# Nanobody recognition of a Clostridiaceae hemerythrin

The target was a hemerythrin from Clostridiaceae, a member of a family of helical proteins known for their di-iron centers. The site lay mainly on its helices, where nonpolar side chains sat among charged ones, and took in its N-terminus. The binder was a 117-residue nanobody, numbered here sequentially along the chain rather than by an antibody scheme.

Target sequence: MIKWDEKFSCGIEVFDKQHQKLFEMIQQLHEEILKHKDNLYDNYDTINSIIAELKGYTLEHFKEEEEKMRQYGYSELLHHRVEHKKFIDKVQQLTKKDIDVDQIGITIEIVDFIASWIGNHILKTDMKYSEFLRQQGVQ

Starting nanobody: QVQLVESGGGLVQAGDSLRLSCAASGRTDDIYKMGWFRQAPGKERERVASIYVALGSTDYADSVKGRFTISRDNAKRTLYLQMNTLKPEDTAVYYCAAVDLDLVTYWGQGTQVTVSS

A model of the two together, with the target as the first chain:
């Protein structure tokens, strides 16, 4: 079960709040999938709407991170943009589906991939730029 | 760079139980999905069960639903397959698989399960 933990805190308040919101949205989506697991097809529009909202929030979060990196001249900005692009591309690969008998499996895979990627990205990549920002006095 | 090593296979009688284990090592932090596949002689490899690392959700092939249980011990980085009420049709080489965030699949070497009537 994905869930916010203090190990994900980067020490930058605005990004910690955004990361917490991302985990909250992922948890809400997972709960909605389980709630409708026996009738996921009839609730497809609802689930897709929540996935779209999660994707949109993630993209806005990336935009804010990249802008902060640009503002303070972080040397690895382009590397972060590449990682963000790879994430978007892989989500697109996973969302290419024929709505069919395996709709539950495909939906769970998309949400789990997003959760796993975000957790890994925070712990590995975001911690590095957050350390840089803290050295610049950003709170 | 994930290594998967299966264990727990063997010869059993119909109706018996077995528990398979898969030890994962290497760069396992990037794994988001794990599963068990099996391949009987002359047949295509088929999915048996899968588990998602972040959500903990599981999925099963219809042929094993209610009889097999997939689980994962995160601390030990070990995947399990509890196989109950085994049938001769379950005879196969069972493979552990893991999928990383670049969508690369890693396979174990397999463990033989043989169920005699």
């Amino acid at each position: 079960m994905i869930k916010w933990d203090e190990k994900f805190s980067c020490g930058i308040e605005v990004f910690d709040k955004q990361h917490q919101k991302l985990f909250e949205m992922i948890q809400q989506l997972h709960e909605e999938i389980l709630k409708h697991k026996d009738n996921l097809y009839d609730n497809y529009d609802t689930i897709n709407s929540i996935i779209a909202e999660l994707k949109g929030y993630t993209l806005e979060h990336f935009k804010e991170e990249e802008e902060k990196m640009r503002q303070y001249g972080y040397s690895e900005l382009l590397h972060h943009r590449v990682e963000h692009k790879k994430f978007i591309d892989k989500v697109q690969q996973l969302t290419k589906k024929d709505i069919d008998v395996d709709q539950i499996g495909i939906t769970i895979e998309i949400v789990d991939f997003i959760a796993s990627w975000i957790g890994n990205h925070i712990l590995k990549t975001d911690m590095k730029y957050s350390e840089f920002l803290r050295q610049q006095g950003v709170q | 760079q994930v290594q998967l090593v299966e264990s727990g296979g063997g010869l059993v009688q119909a109706g018996d139980s077995l528990r398979l284990s898969c030890a994962a090592s290497g760069r396992t932090d990037d794994i988001y999905k794990m599963g068990w596949f099996r391949q009987a002689p002359g047949k295509e490899r088929e999915r048996v069960a899968s588990i998602y690392v972040a959500l903990g959700s599981t999925d099963y092939a219809d042929s094993v639903k209610g009889r097999f249980t997939i689980s994962r011990d995160n601390a030990k980085r070990t995947l399990y397959l509890q196989m109950n009420t085994l049938k001769p049709e379950d005879t196969a080489v069972y493979y552990c698989a893991a999928v990383d965030l670049d969508l690369v699949t890693y396979w174990g070497q397999g463990t033989q399960v043989t169920v005699s009537s």

All structures were modeled, so every effect on binding is a prediction rather than a measurement.

At the start, the binder's CDR1 reached target E109, F113, N120 and K124. CDR2 lay between the target's N-terminus, H30 and D112, while CDR3 covered target K90, Q93, F113 and W117. Each candidate was made from, and compared with, the best design so far, called the incumbent.

## The CDR2 loop

The first candidate carried G56E, and the prediction was that binding went up. Binder G56 had only grazed target M1, whereas the glutamate hydrogen-bonded to its backbone. Nearby, binder L55 gained contact with M1 and A54 with target S116, although A54 lost its backbone bond to M1 and binder S57 left target I108. A polar anchor at the target's N-terminus plausibly outweighed those losses. E56 was carried forward.

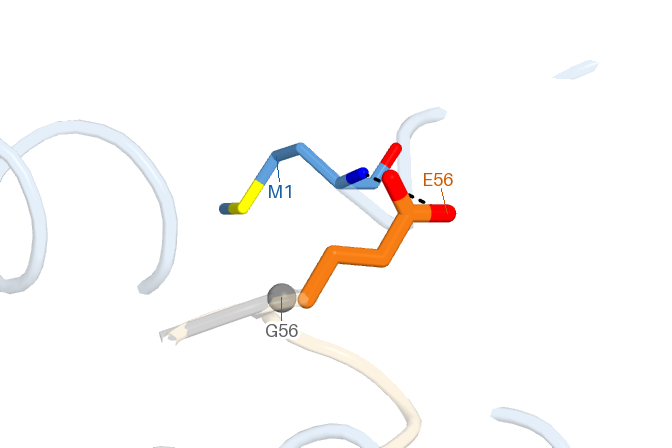
G56E beside target M1, with the old side chain in gray, the new one in orange and target residues in blue. These views use one predicted model apiece and draw its polar contacts as dashes; only those that persist from model to model count as bonds in the text.

For L55R, the direction of predicted binding was steeply downward. Binder L55 had rested against target M1, H30, V111 and D112, with its backbone hydrogen-bonded to D112. With arginine, no reliable pose emerged. Despite the nearby acid, this partly nonpolar niche seemed unsuited to a long, charged side chain.

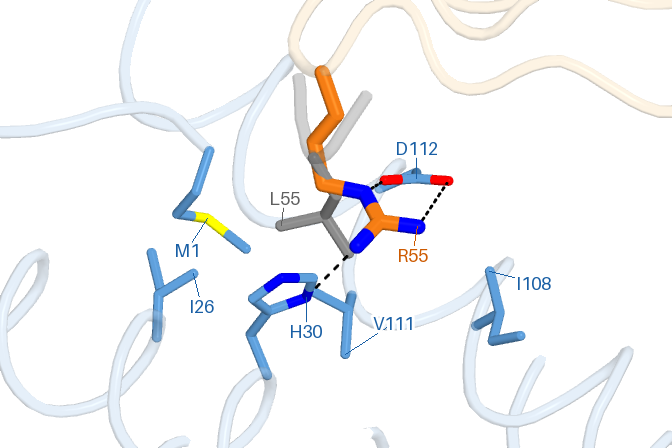
L55R with target M1, I26, H30, I108, V111 and D112.

The next substitution, L55I, read as a probable large loss in affinity. Isoleucine kept only the contact with target M1, giving up H30, V111 and the backbone bond to D112. It is as nonpolar as leucine but branches closer to the backbone, which suggested that the niche selected for shape as well as hydrophobicity.

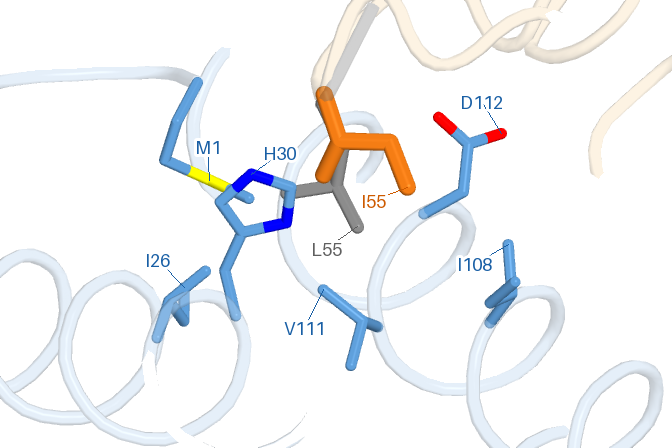
L55I with target M1, I26, H30, I108, V111 and D112.

When Y52L, A54Y, L55S and L103Q were tried together, the predicted advantage lay heavily with the incumbent. The variant had no dependable pose. It had replaced binder Y52 on target I108, E109 and D112, put a large ring where A54 met target I2, A115 and S116, and made two contacting leucines polar. The blame could not be assigned to any one change.

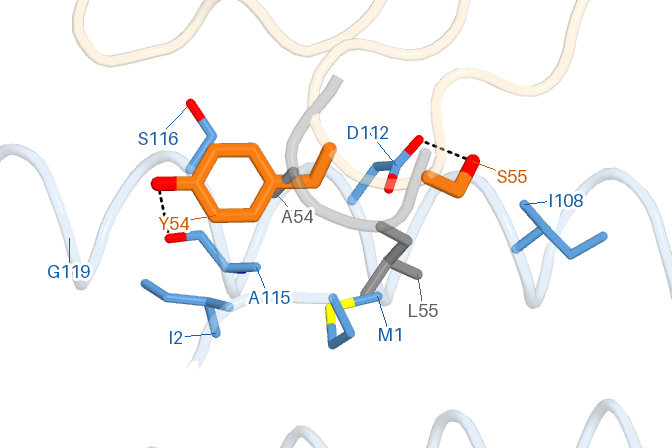
A54Y and L55S with target M1, I2, D112, A115 and S116 among the surrounding residues.

The S57I candidate, set against the incumbent, was a stronger binder in the model. The serine had hydrogen-bonded to target H30; isoleucine instead lay against H30, L34 and I108. The backbone of binder L55 also picked up a hydrogen bond to H30, so the histidine kept a polar partner. Covering this nonpolar patch probably accounted for the gain, and I57 joined E56 in the incumbent.

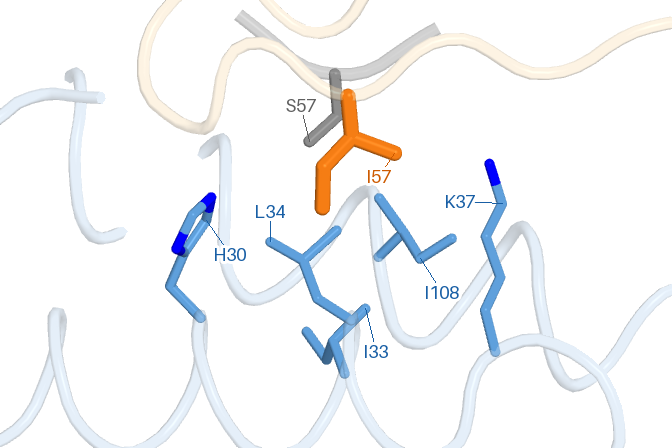
S57I with target H30, I33, L34, K37 and I108.

With L55Y, predicted binding fell sharply. The leucine had by then combined backbone bonds to target H30 and D112 with close contact to both and to V111, but the tyrosine variant could not be placed with confidence. Like arginine and isoleucine, a bulky ring apparently failed to reproduce leucine's fit.

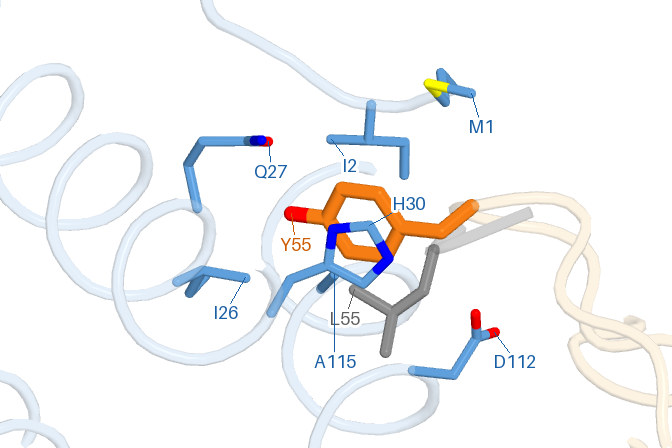
L55Y with target residues including M1, I26, H30 and D112.

## CDR1 and the tip of CDR2

For K33T, computed binding moved strongly downward. Binder K33 had lain against target E109 and formed a salt bridge with it, while the threonine merely brushed target S116. The substitution removed a like-charge encounter with target K97, but that relief seemed small beside the loss of an ion pair that may have positioned CDR1.

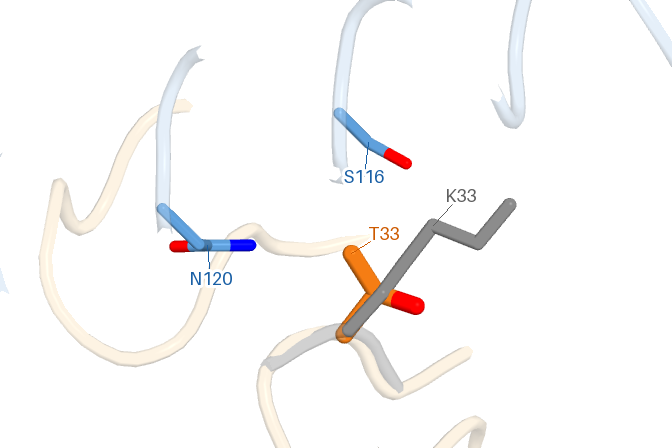
K33T with target S116 and N120, the old binder superposed on the new pose.

Y32M probably cost a great deal of affinity, according to the model. Binder Y32 had hydrogen-bonded to target E109 and pressed against both E109 and F113. Methionine retained only F113, and neighboring binder K33 lost its packing against E109. A slim, flexible side chain was likely a poor replacement for a broad aromatic face spanning the two target residues.

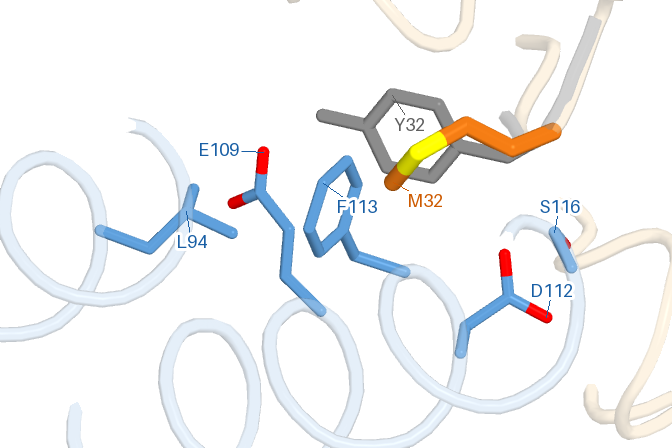
Y32M with target L94, E109, D112, F113 and S116.

Between A54V and the incumbent, the prediction strongly favored the incumbent. Valine still touched target I2, A115 and S116 and kept the backbone bond to D112, but the backbone-to-backbone bond with I2 disappeared. Binder K33, E56 and I57 also lost their packing against target E109, M1 and H30, respectively. Two extra methyl groups may have been enough to lever the loop out of its close fit.

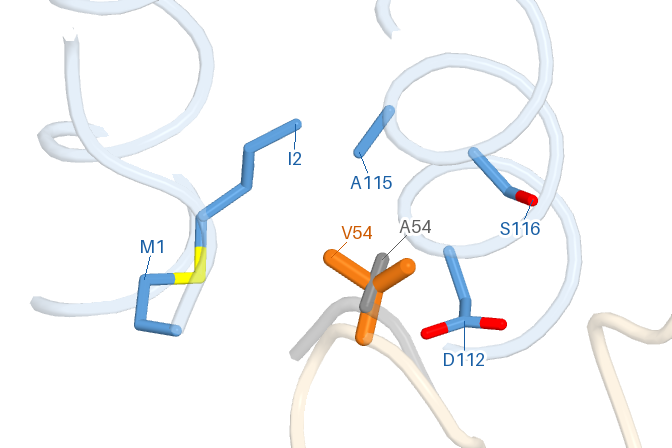
A54V with target M1, I2, D112, A115 and S116.

## CDR3 and its partner loops

The candidate combining Y32N, D59L, L101R and L103E was predicted to be a far weaker binder than the incumbent. No trustworthy pose was found. Binder L101 had covered target F113, S116, W117 and N120, and L103 had covered K90, Q93, L94 and F113. Charging both while removing the ring at binder position 32 plausibly stripped F113 of its nonpolar partners. Any benefit from ending the like-charge approach of binder D59 to target D102 could not be seen.

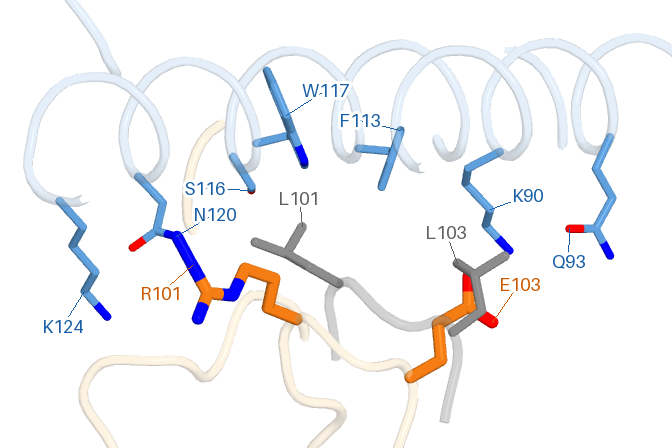
L101R and L103E with target residues including K90, Q93, F113 and W117.

With L101Q alone, the call was a large drop in predicted binding. Glutamine kept contact with target F113 but lost S116, W117 and N120, and the nanobody adopted a different pose. Since the two side chains are of broadly similar size, the polar amide was probably the difficulty on this aromatic surface.

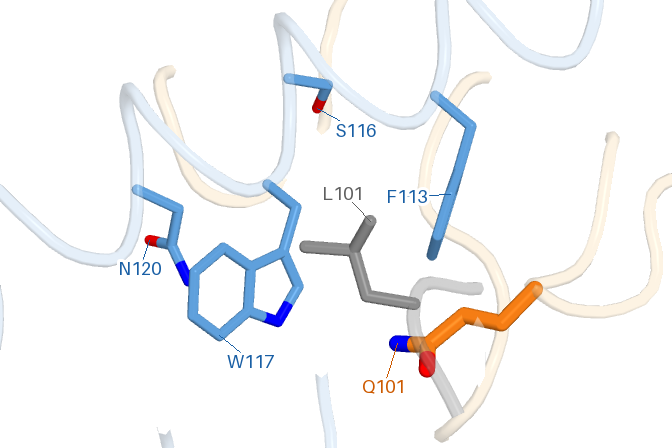
L101Q with target F113, S116, W117 and N120.

For A54G, the modeled direction was sharply downward. The nanobody settled in another pose, in which the glycine had none of alanine's contacts with target I2, D112, A115 or S116 and only skimmed N120 and K124. Removing the methyl group may have left a gap and loosened the backbone. Taken with valine, this suggested a space closely matched to alanine.

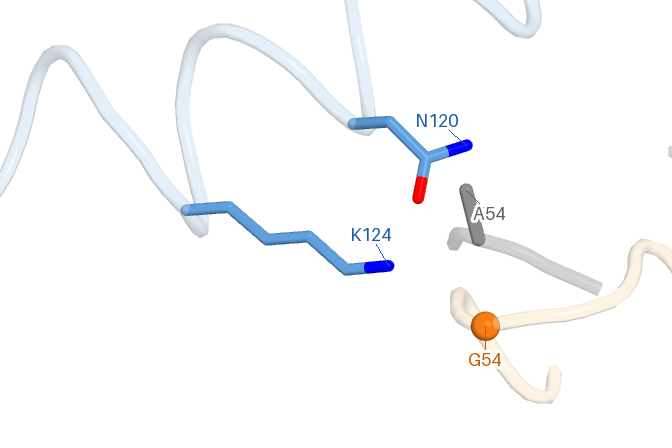
A54G with target N120 and K124, the old binder superposed on the new pose.

L103W probably made no real difference to predicted affinity. Tryptophan met the same target residues as leucine, namely K90, Q93, L94 and F113, while binder K33 lost its packing against target E109. This position seemed to have room for a larger nonpolar group without rewarding it. The incumbent kept L103.

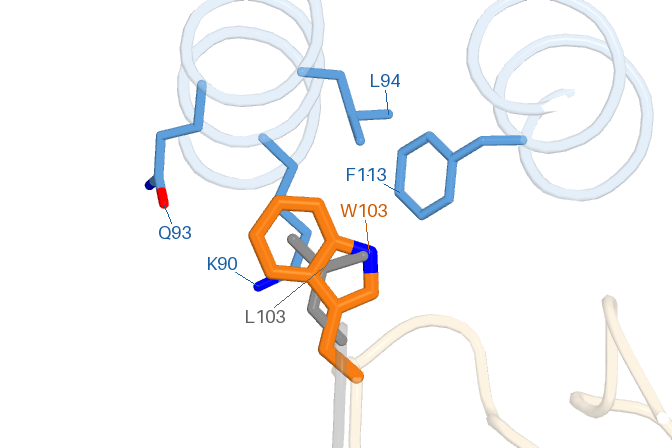
L103W with target K90, Q93, L94 and F113.

Against the combination of D30T, V53T, I57K and L101V, the incumbent held a wide predicted advantage. The variant lacked a credible pose. It had removed the acid through which binder D30 engaged target N120 and K124, placed a charge at the position facing target L34 and I108, and shortened the side chain over target W117. Binder V53 had made only slight contact with target D112. The individual costs could not be separated.

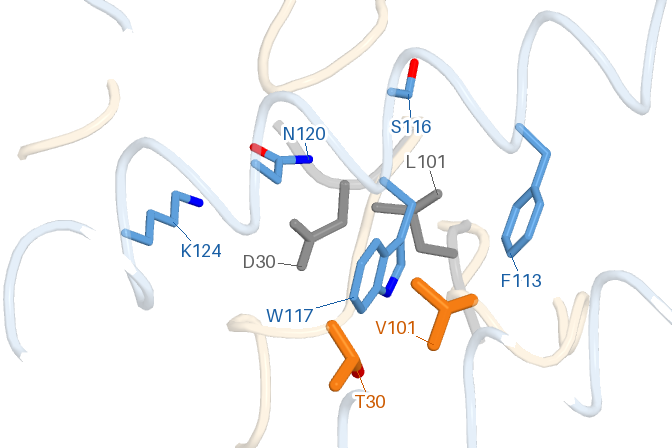
L101V and D30T with target F113, S116, W117, N120 and K124.

## Across the three loops

Set against the incumbent, the candidate with K33R, Y52F, I57F and L103S was a much weaker binder in the model. It too yielded no reliable pose. Arginine preserved the charge that had faced target E109, and phenylalanine preserved the ring that had lain on target I108, E109 and D112. However, the binder also gained bulk at position 57, beside target H30 and L34, and lost nonpolar surface at 103, beside target F113. Whether the two conservative substitutions were tolerable by themselves remained unknown.

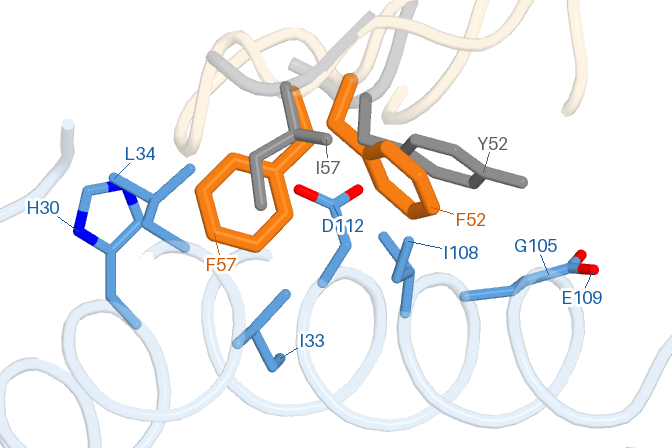
Y52F and I57F with target residues including H30, L34, I108 and D112, the variant superposed on the earlier design's pose.

For Y32W, V53L, V99K and T105I together, predicted binding went up. Tryptophan gave up the tyrosine's hydrogen bond to target E109 but spread across L94, E109, D112, F113 and S116. Binder positions 99 and 105 had made no persistent contact before. Now K99 formed salt bridges with target D100 and E109, and I105 lay against D100. Binder L53, like the valine, only grazed target D112.

The interface also widened elsewhere: binder K33 gained a salt bridge to target D100 and a hydrogen bond to its backbone, and framework F37 reached target I99. Broader aromatic cover and better charge pairing were both plausible causes, though no substitution was tested alone. All four were carried forward.

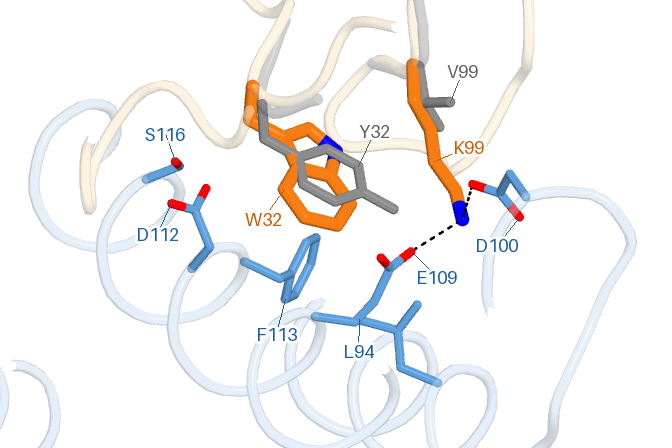
Y32W and V99K with target L94, D100, E109, D112, F113 and S116.

With W32H, Y52W, L53I and L101Y, the expected direction of binding was steeply downward, and no convincing pose emerged. Histidine offered a smaller, more polar ring where tryptophan had covered target L94 and F113. Larger rings also replaced binder Y52, which had hydrogen-bonded to target E109, and L101, which had rested on target F113 and W117. Position 53 had contributed little contact. Lost surface and crowding were both possible, and the result did not distinguish them.

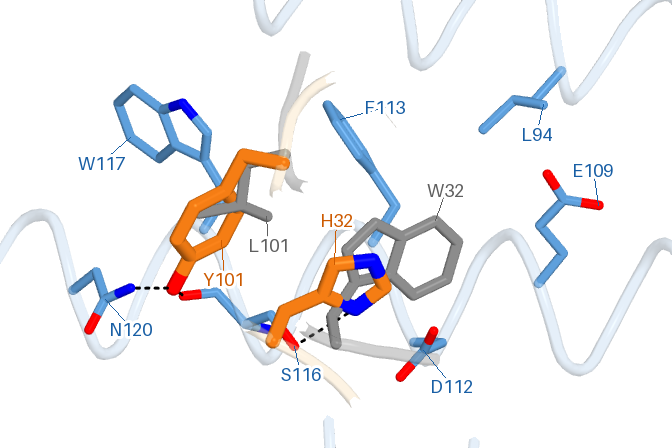
L101Y and W32H with target residues including L94, E109, F113 and W117.

The reading for E56L was a probable large loss in affinity. The glutamate had lain against target M1 and hydrogen-bonded to its backbone. Leucine made no lasting target contact, and the pose changed. Its side chain could not form that bond, but the starting glycine had held the site without it, so the lost bond alone did not readily explain the size of the effect.

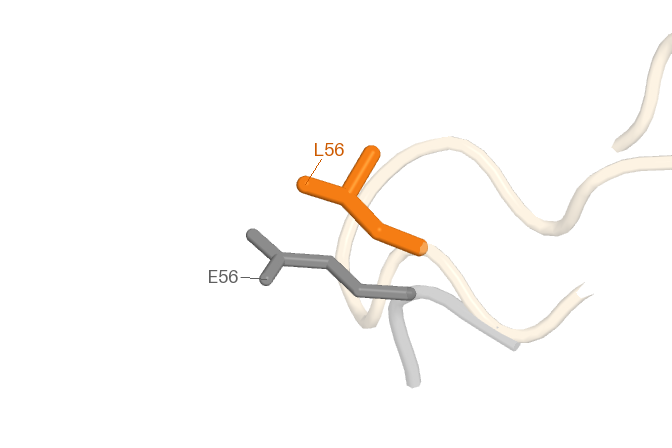
E56L, with the old binder superposed on the new pose and no target residue near enough to be drawn.

## The interface as a whole

The best design carried Y32W, V53L, G56E, S57I, V99K and T105I. It was predicted to bind far better than the starting nanobody, with a confidently modeled interface.

Final nanobody: QVQLVESGGGLVQAGDSLRLSCAASGRTDDIWKMGWFRQAPGKERERVASIYLALEITDYADSVKGRFTISRDNAKRTLYLQMNTLKPEDTAVYYCAAKDLDLVIYWGQGTQVTVSS

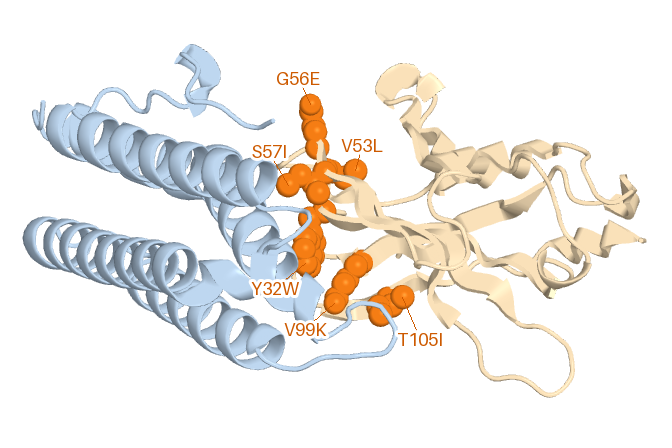
The final complex, with the target in pale blue, the binder in pale orange and side chains that differ from the start as orange spheres.

The predictions favored a closely fitted CDR2. Binder position 54 called for alanine against target I2, A115 and S116, and position 55 for leucine against H30, V111 and D112. Glutamate at 56 supplied a hydrogen bond to target M1, and isoleucine at 57 covered target L34 and I108.

Around target F113, they favored a large aromatic residue at binder position 32, leucine at 101, and a nonpolar residue at 103, where leucine and tryptophan were comparable. The acidic pair of target D100 and E109 was matched by binder lysines at 33 and 99, although support for K99 came only from a combined change. Binder D30 and Y52 kept their contacts with target K124 and I108, respectively, but were never tested singly.

The predictions argued against resizing binder position 54, replacing leucine at 55 even with its isomer, putting leucine at 56 or methionine at 32, making 101 polar, or trading the lysine at 33 for a short, neutral side chain.